Nanobody against glucose-inhibited division protein B (Aliidiomarina): working through a site of aromatics, arginines and aspartates

The difficulty with this site is that it asks for several kinds of chemistry at once. Aromatic side chains on the target's strands want something to pack against them, arginines close by want a negative or hydrogen-bonding partner, and acidic loops next to those have the opposite appetite. A binder has to place each kind of side chain over the right patch.

The target is glucose-inhibited division protein B from Aliidiomarina, possibly just one domain of it. Nothing here was measured: the structures are computed, and so are the outcomes, which come from a model's scoring of the predicted interfaces.

Target sequence: MRWILLILVTFTLAACVPQPRELALHVVAAEAQTLDGQLVKTSGVVRMYDDPLHYWVEDGQLNRVGLEGQNFARYVDQDVVVMGVFRMNADRGRYIEVSQIRTLR

The binder is a nanobody, numbered straight along the chain rather than by an antibody scheme.

Starting nanobody: EVQLQESGGGLVQAGGSLRLSCAASGRTFSTYIMGWFRQAPGKEREFVAEISRSGGRTYYADSVKGRFTISRDNAKNTVYLQMNSLKPEDTAVYYCAAMEYFGNPFNYWGQGTQVTVSS

In silico complex, binder last:
């Protein structure tokens, strides 16, 4: 009688959940070309225009990154922390596809 | 691309008023967010004011709020800076600037117009 040992190799993919790169806005602005497609976390004040409607986050030196993916109206003129995927393209500039946003008080 | 030309600078007494104009040529002016910046001798260029594509929303530096007004006339391809209650510290070269989309820095600049405010 041959004993067949079924070795169940459970390949646990320890999925390294990508940690956001936590960067000040001036760093995000300076490194924008290398950040495309990456998860970032940054902070600043939310501003808006309505023609067409768009939102961005800025610091005191006017380093700016667009915000996309939800309605940011309640955050206008407030300090926020924002996390999401950074995007850069010729037609829309640089922006974050926001997954999380909260006020800093 | 867009070309920008400022005009309306000059010498004015403190407390006086001056209106700067910036004429744009090239691509459709109405697609640009417009701004004014200034640079005093020996200082970094600083933000003064900006205006949305339609003119519906504006932002100002704290140092000019209540004294300066940015406006635009898209039919004339022109942006304006009305400067009231002028002070000697407003003395600078004033630059018109444009950007197409608000995640980009201002990419287009005029050559500047000198404003001198005497006491």
């Amino acid at each position: 009688m041959r004993w067949i040992l079924l070795i169940l190799v459970t390949f646990t993919l320890a999925a390294c959940v990508p940690q956001p790169r936590e960067l000040a806005l001036h760093v995000v602005a300076a490194e924008a070309q290398t950040l495309d497609g990456q998860l970032v976390k940054t902070s600043g004040v939310v501003r808006m225009y309505d023609d067409p409607l768009h939102y961005w986050v800025e610091d005191g030196q006017l380093n700016r990154v667009g915000l996309e993916g939800q309605n940011f109206a309640r955050y206008v003129d407030q300090d926020v922390v924002v996390m999401g995927v950074f995007r850069m393209n010729a037609d829309r500039g640089r922006y974050i596809e926001v997954s999380q946003i909260r006020t800093l008080r | 691309e867009v070309q920008l030309q400022e005009s309306g600078g000059g010498l004015v007494q403190a407390g006086g008023s001056l209106r700067l104009s910036c004429a744009a040529s090239g691509r459709t002016f109405s697609t640009y967010i417009m701004g004014w910046f200034r640079q005093a001798p020996g200082k970094e260029r600083e933000f003064v004011a900006e205006i949305s594509r339609s003119g519906g929303r504006t932002y100002y530096a704290d140092s000019v709020k209540g004294r300066f007004t940015i406006s635009r006339d898209n039919a004339k391809n022109t942006v304006y800076l009305q400067m009231n209650s002028l002070k000697p510290e407003d003395t600078a070269v004033y630059y018109c600037a444009a950007m197409e989309y608000f995640g980009n820095p201002f990419n287009y600049w005029g050559q500047g117009t000198q404003v001198t405010v005497s006491s």

On the target, Y49 and W56 supply most of the aromatic surface, R64, R92 and R94 the positive charge, and D50, D51 and D91 the negative charge. In the starting model, the binder's CDR2 lies over Y49 and the D51 loop, while its CDR3 reaches towards W56 and the arginines. Each round below is compared with the reference, meaning the best design up to that point.

1. Round 1 combined two substitutions, I51G in CDR2 and F102V in CDR3. I51 made only slight contact with the target's Y49, whereas F102 packed against the target's Y49, H54, W56 and R64. Change: I51G plus F102V. Predicted effect on the binder's hold on the target: tighter. Both became part of the reference. V102 kept all four of F102's contacts, G51 still just grazed Y49, and the binder's R57 gained a salt bridge with the target's D77. That new charge pair may have helped, but this round can't say which substitution mattered.

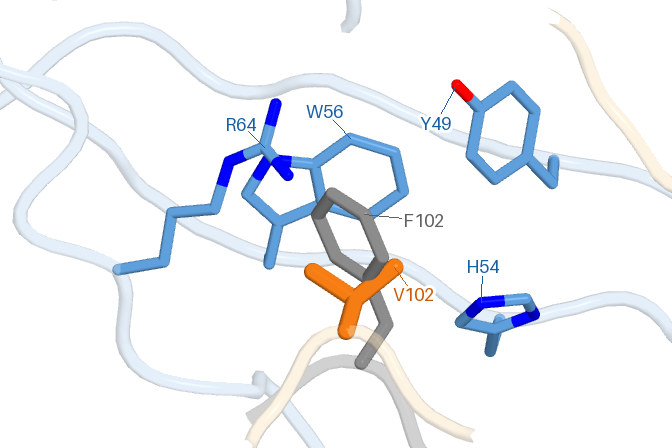
Close-up of F102V, with the old side chain in gray, the new one in orange, and the target's Y49, H54, W56 and R64 in blue. Only one of the repeated predictions is pictured each time, with dashes for its possible hydrogen bonds; the text goes by what most predictions agree on, which may be fewer bonds.

2. Round 2 was P105D, in CDR3. P105 had no steady contact with the target, although the target's R94 was within reach of this part of the loop. After P105D, the binder is predicted to hold on to the target more tightly than the reference did, so D105 was carried forward. The new side chain formed a salt bridge with R94. The likely reason is simple charge pairing: an acid now faces an arginine that proline could not engage.

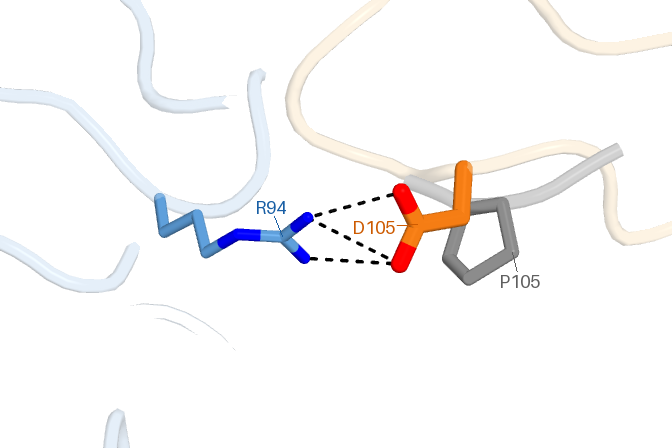
Close-up of P105D, with the target's R94.

3. Round 3 removed two hydroxyls, with Y59F in CDR2 and Y101F in CDR3. Y59 packed against the target's R47, Y49 and W56, and its side chain hydrogen-bonded to the backbone of M48. Y101 packed against the target's P52, H54 and R92. My guess, going by the model, is that Y59F plus Y101F weakens binding. The reference stayed as it was. F101 kept all its contacts, but F59 held only Y49 and lost the hydrogen bond. Phenylalanine can't make that bond, which may be the cost, though the two changes were never separated.

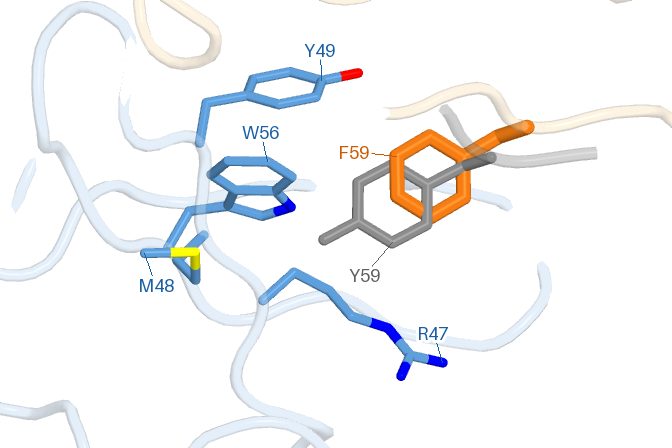
Close-up of Y59F, with the target's R47, M48, Y49 and W56.

4. Round 4 paired G103R with D105Y, both in CDR3. G103 shared a backbone-to-backbone hydrogen bond with the target's R94, and D105 formed the salt bridge to that same arginine. Change: G103R plus D105Y. Predicted effect on the binder's hold on the target: neither tighter nor looser. Neither was kept. R103 found no steady partner and Y105 only brushed R94. V102 also let go of Y49 and W56, and R53 lost a backbone hydrogen bond to D51. In return, the binder's F37 packed against L62 and its N104 against R64. Perhaps these gains offset the losses.

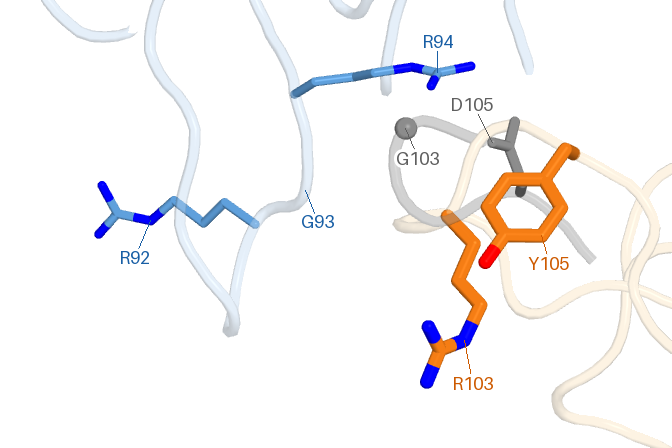
Close-up of G103R and D105Y, with the target's R92, G93 and R94.

5. Round 5 was R57I, in CDR2. In the reference, R57 was packing against the target's M48 and Y49. After R57I, the binder is expected to hold on to the target more tightly than the reference did, and I57 was carried forward. The isoleucine kept both contacts and added D50. A plausible reason is that a greasy, uncharged side chain suits the surface offered by a methionine and a tyrosine better than a charged one does.

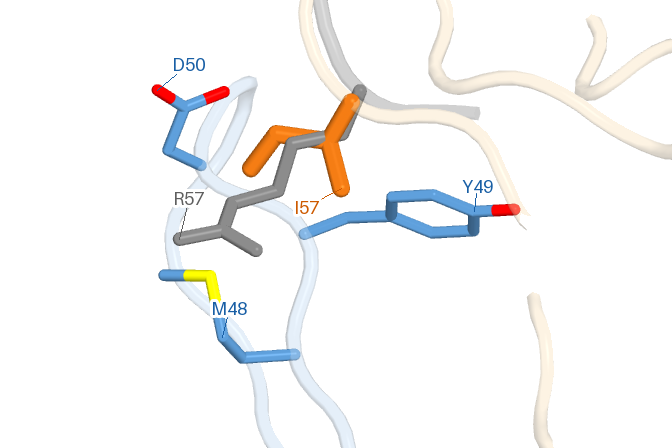
Close-up of R57I, with the target's M48, Y49 and D50.

6. Round 6 was E50L, in CDR2. E50 did two jobs: it hydrogen-bonded to and packed against the target's Y49, and it formed a salt bridge with the target's R64. My guess, from the computed result, is that E50L weakens binding, and by a lot. E50 stayed. The model could not settle on a reliable placement for this variant, so there are no new contacts to read. Leucine can neither pair with an arginine nor hydrogen-bond through its side chain, which probably explains much of the drop.

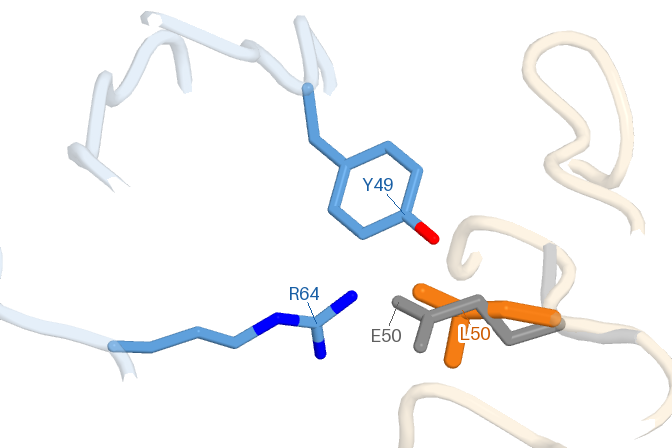
Close-up of E50L, the variant laid onto the earlier design's pose, with the target's Y49 and R64.

7. Round 7 joined R53K in CDR2 to G103Y in CDR3. R53 packed against the target's D51 and hydrogen-bonded with it through both backbone and side chain. G103 had its backbone pairing with R94. Change: R53K plus G103Y. Predicted effect on the binder's hold on the target: neither tighter nor looser. The reference did not change. K53 kept the packing and its own backbone's hydrogen bond. Y103 kept the R94 pairing and spread over the target's H54, G66, E68, R92, G93 and Y95, with side-chain hydrogen bonds to E68 and to the backbone of Y55 and L67. The binder's S52 lost its hydrogen bond to D51. The contacts don't explain why so much new surface bought nothing.

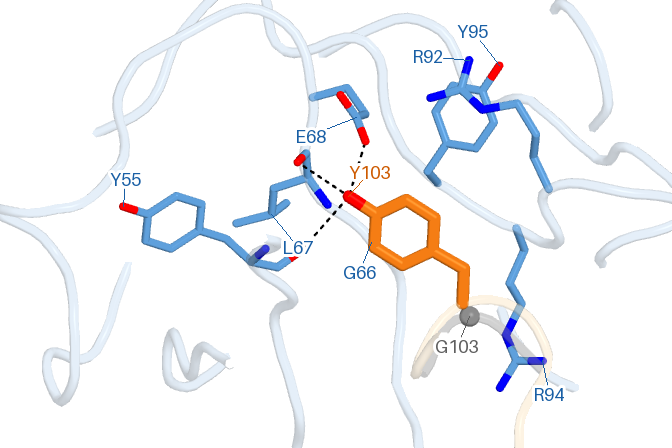
Close-up of G103Y, with the target's Y55, G66, L67, E68, R92, R94 and Y95.

8. Round 8 trimmed two CDR2 side chains, with I57V and Y59S. I57 packed against the target's M48, Y49 and D50; Y59 packed against R47, Y49 and W56 and hydrogen-bonded to the backbone of M48. After I57V plus Y59S, the binder is predicted to hold on to the target far more loosely than the reference does. Both were dropped. V57 touched only Y49, and S59 had no steady contact at all. In CDR3, V102 left R64 and G103 lost its pairing with R94, while N104 picked up contacts with R94. Serine is too small to replace tyrosine's aromatic surface, a likely part of the loss, but the blame can't be divided.

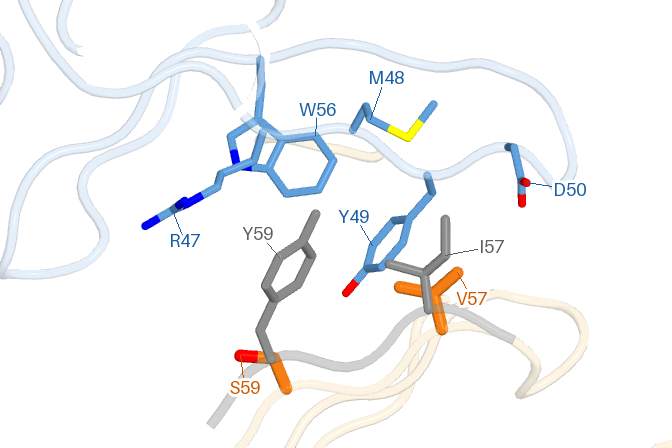
Close-up of I57V and Y59S, with the target's R47, M48, Y49, D50 and W56.

9. Round 9 was E50H, replacing the same glutamate that bridges the target's R64 and hydrogen-bonds to Y49. My guess, following the model, is that E50H weakens binding. E50 stayed. H50 kept the hydrogen bond and packing with Y49 and added L62, but the salt bridge was gone. Elsewhere, G51, M99 and N104 gained contacts, while S52 lost its hydrogen bond to D51 and V102 came off Y49 and W56. The missing negative charge opposite R64 is the likeliest cost.

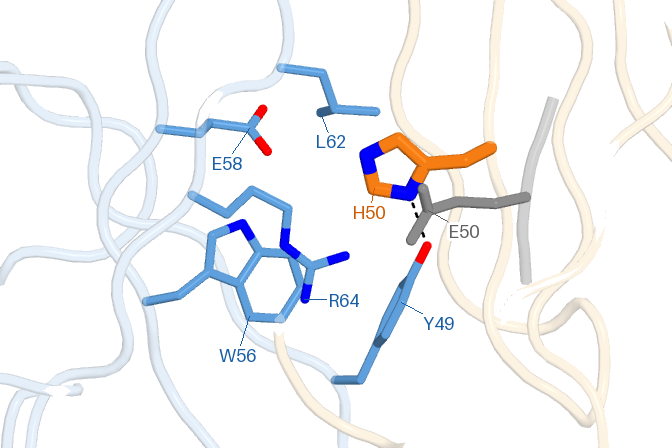
Close-up of E50H, with the target's Y49, W56, E58, L62 and R64.

10. Round 10 was D105W, in CDR3, at the aspartate paired with the target's R94. Change: D105W. Predicted effect on the binder's hold on the target: looser. D105 was retained. W105 turned to pack against L62, and the salt bridge disappeared. Losing that charge pair probably hurt. Round 4 gave up the same bridge and came out level, but it carried a second substitution and gained contacts elsewhere.

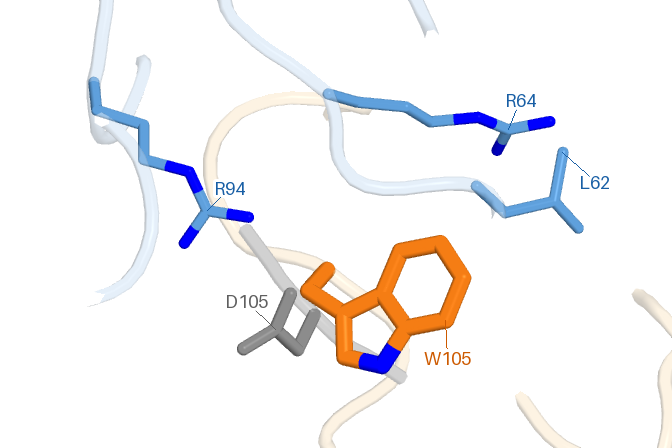
Close-up of D105W, with the target's L62, R64 and R94.

11. Round 11 was G51I, which put the starting isoleucine back into CDR2. G51 barely met the target's Y49. After G51I, the binder is expected to hold on to the target more loosely than the reference does, so the glycine stayed. I51 met Y49 just as lightly, so the contacts don't explain the result. Perhaps the bulkier side chain is simply harder to accommodate here. The round does test position 51 alone, and suggests that I51G contributed to the gain in round 1.

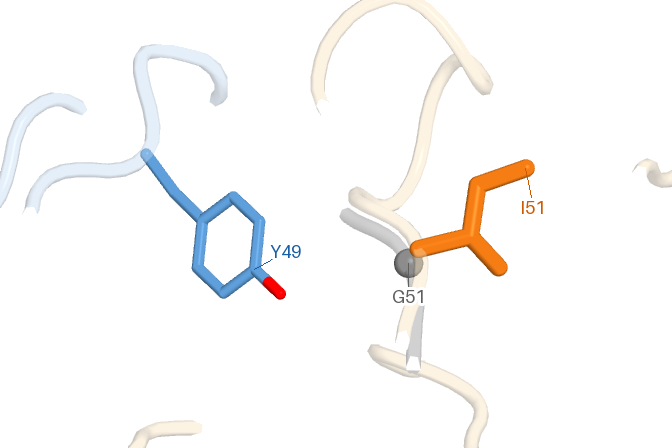
Close-up of G51I, with the target's Y49.

12. Round 12 put E50S in CDR2 together with G103A in CDR3. E50 held the target's Y49 and R64, and G103 paired backbone to backbone with R94. My guess, on the computed evidence, is that E50S plus G103A weakens binding severely. Neither was adopted. The model gave no trustworthy placement, so no new contacts can be described. Serine is polar but carries no charge for R64, which fits the result, though G103A's share is unknown.

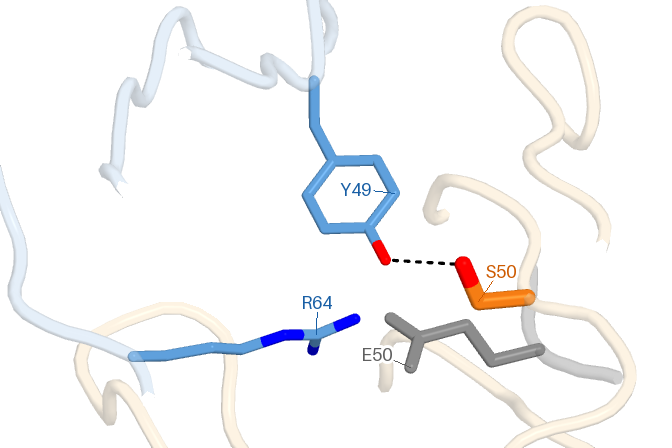
Close-up of E50S, with the target's Y49 and R64.

13. Round 13 was R53K alone, in CDR2, where R53 packed against the target's D51 and hydrogen-bonded with it through backbone and side chain. Change: R53K. Predicted effect on the binder's hold on the target: neither tighter nor looser. R53 remained in the reference. K53 kept the packing and the backbone's hydrogen bond but lost the one made by the side chain. Both residues are positively charged beside an aspartate, which may be why the swap made so little difference.

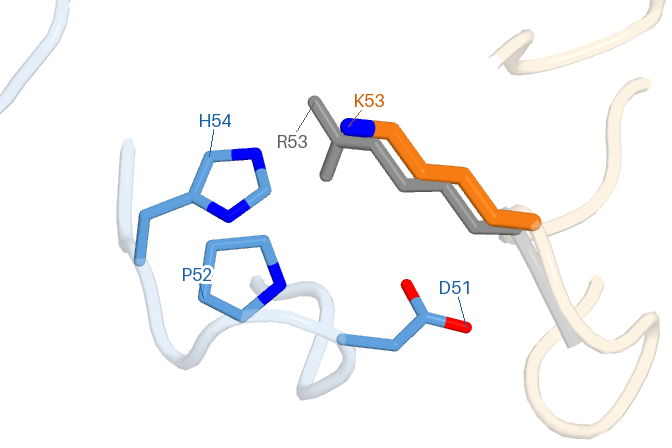
Close-up of R53K, with the target's D51, P52 and H54.

14. Round 14 was E50P, again at the CDR2 residue that contacts the target's Y49 and R64. After E50P, the binder is predicted to hold on to the target far more loosely than the reference does. E50 stayed. Once more the predicted placement was too uncertain to yield contacts. Proline offers neither a charge for R64 nor a side-chain hydrogen bond for Y49, the probable reason.

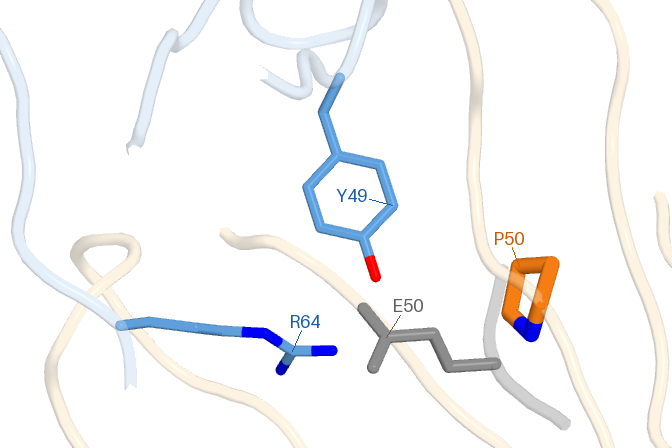
Close-up of E50P, with the target's Y49 and R64.

15. Round 15 was I33A, in CDR1, where I33 packed against the target's Y49. My guess, again from the model, is that I33A weakens binding. I33 was kept. A33 still touched Y49, but the whole binder shifted: E50 no longer packed against Y49, and S52 and R53 each lost a hydrogen bond to D51. M99, Y101 and N104 gained contacts with Y49, P52 and R94 respectively. Alanine's smaller hydrophobic surface probably supports the tyrosine less well.

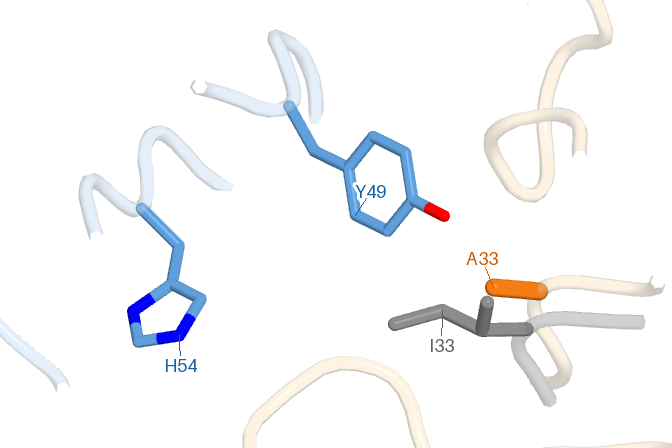
Close-up of I33A, with the target's Y49 and H54.

16. Round 16 was V102R, in CDR3. V102 packed against the target's Y49, H54, W56 and R64. Change: V102R. Predicted effect on the binder's hold on the target: tighter. R102 entered the reference. It left all four old contacts and packed against D91 instead. Y101 gained P52, and N104 both packed against R94 and hydrogen-bonded to its backbone, while S52's hydrogen bond to D51 and G103's pairing with R94 were lost. Placing a positive side chain beside an aspartate is the likely benefit.

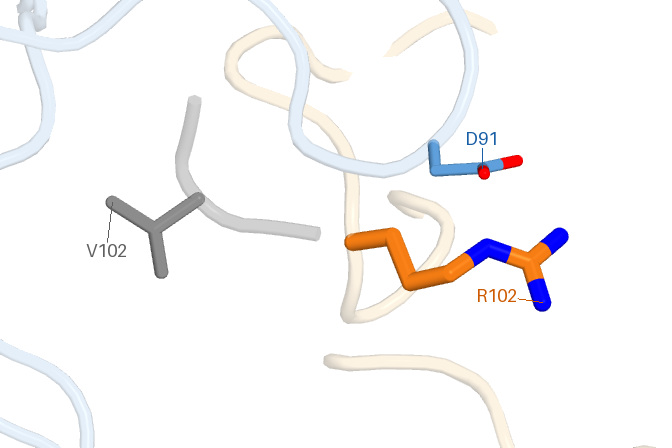
Close-up of V102R, the old binder laid onto the new pose, with the target's D91.

The best design overall is therefore the round 16 nanobody, which carries I51G, R57I, F102R (reached by way of valine) and P105D. It is predicted to bind far more strongly than the starting design.

Final nanobody: EVQLQESGGGLVQAGGSLRLSCAASGRTFSTYIMGWFRQAPGKEREFVAEGSRSGGITYYADSVKGRFTISRDNAKNTVYLQMNSLKPEDTAVYYCAAMEYRGNDFNYWGQGTQVTVSS

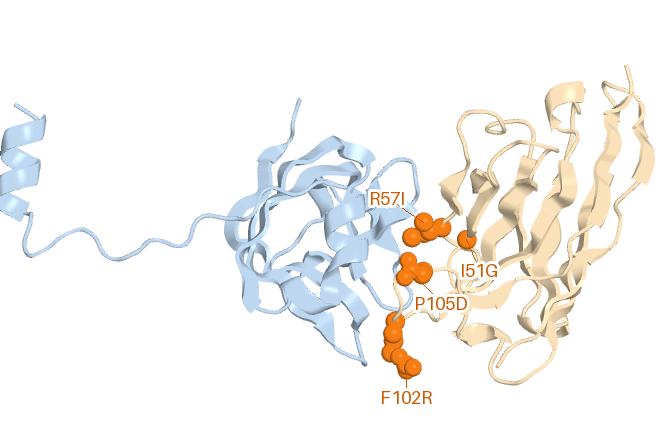
The whole final complex, target in pale blue and binder in pale orange, with the side chains that differ from the start shown as orange spheres.

What does this target want from a binder? The predictions favor a glutamate at position 50 above all, reaching both Y49 and R64. Leucine and proline were each predicted to be far worse, as was serine alongside a second change, and histidine lost ground even while keeping Y49. So avoid giving up the negative charge there. An aspartate at 105 suits R94, and an arginine at 102 suits the neighborhood of D91.

Around Y49, the predictions favor hydrophobic bulk: isoleucine at 33 rather than alanine, and isoleucine at 57 rather than arginine. Tyrosine at 59 looks valuable for its aromatic ring and its hydrogen bond to M48, but both tests of it came with another substitution, so hold that more loosely. Glycine is favored over isoleucine at 51, for reasons the contacts don't show. At 53, arginine and lysine look interchangeable beside D51. At 103, a large side chain brought no predicted gain in either combination tried, even when it touched a great deal of the target. Extra contact alone is a poor guide here; matching charge and shape to each patch is the better bet.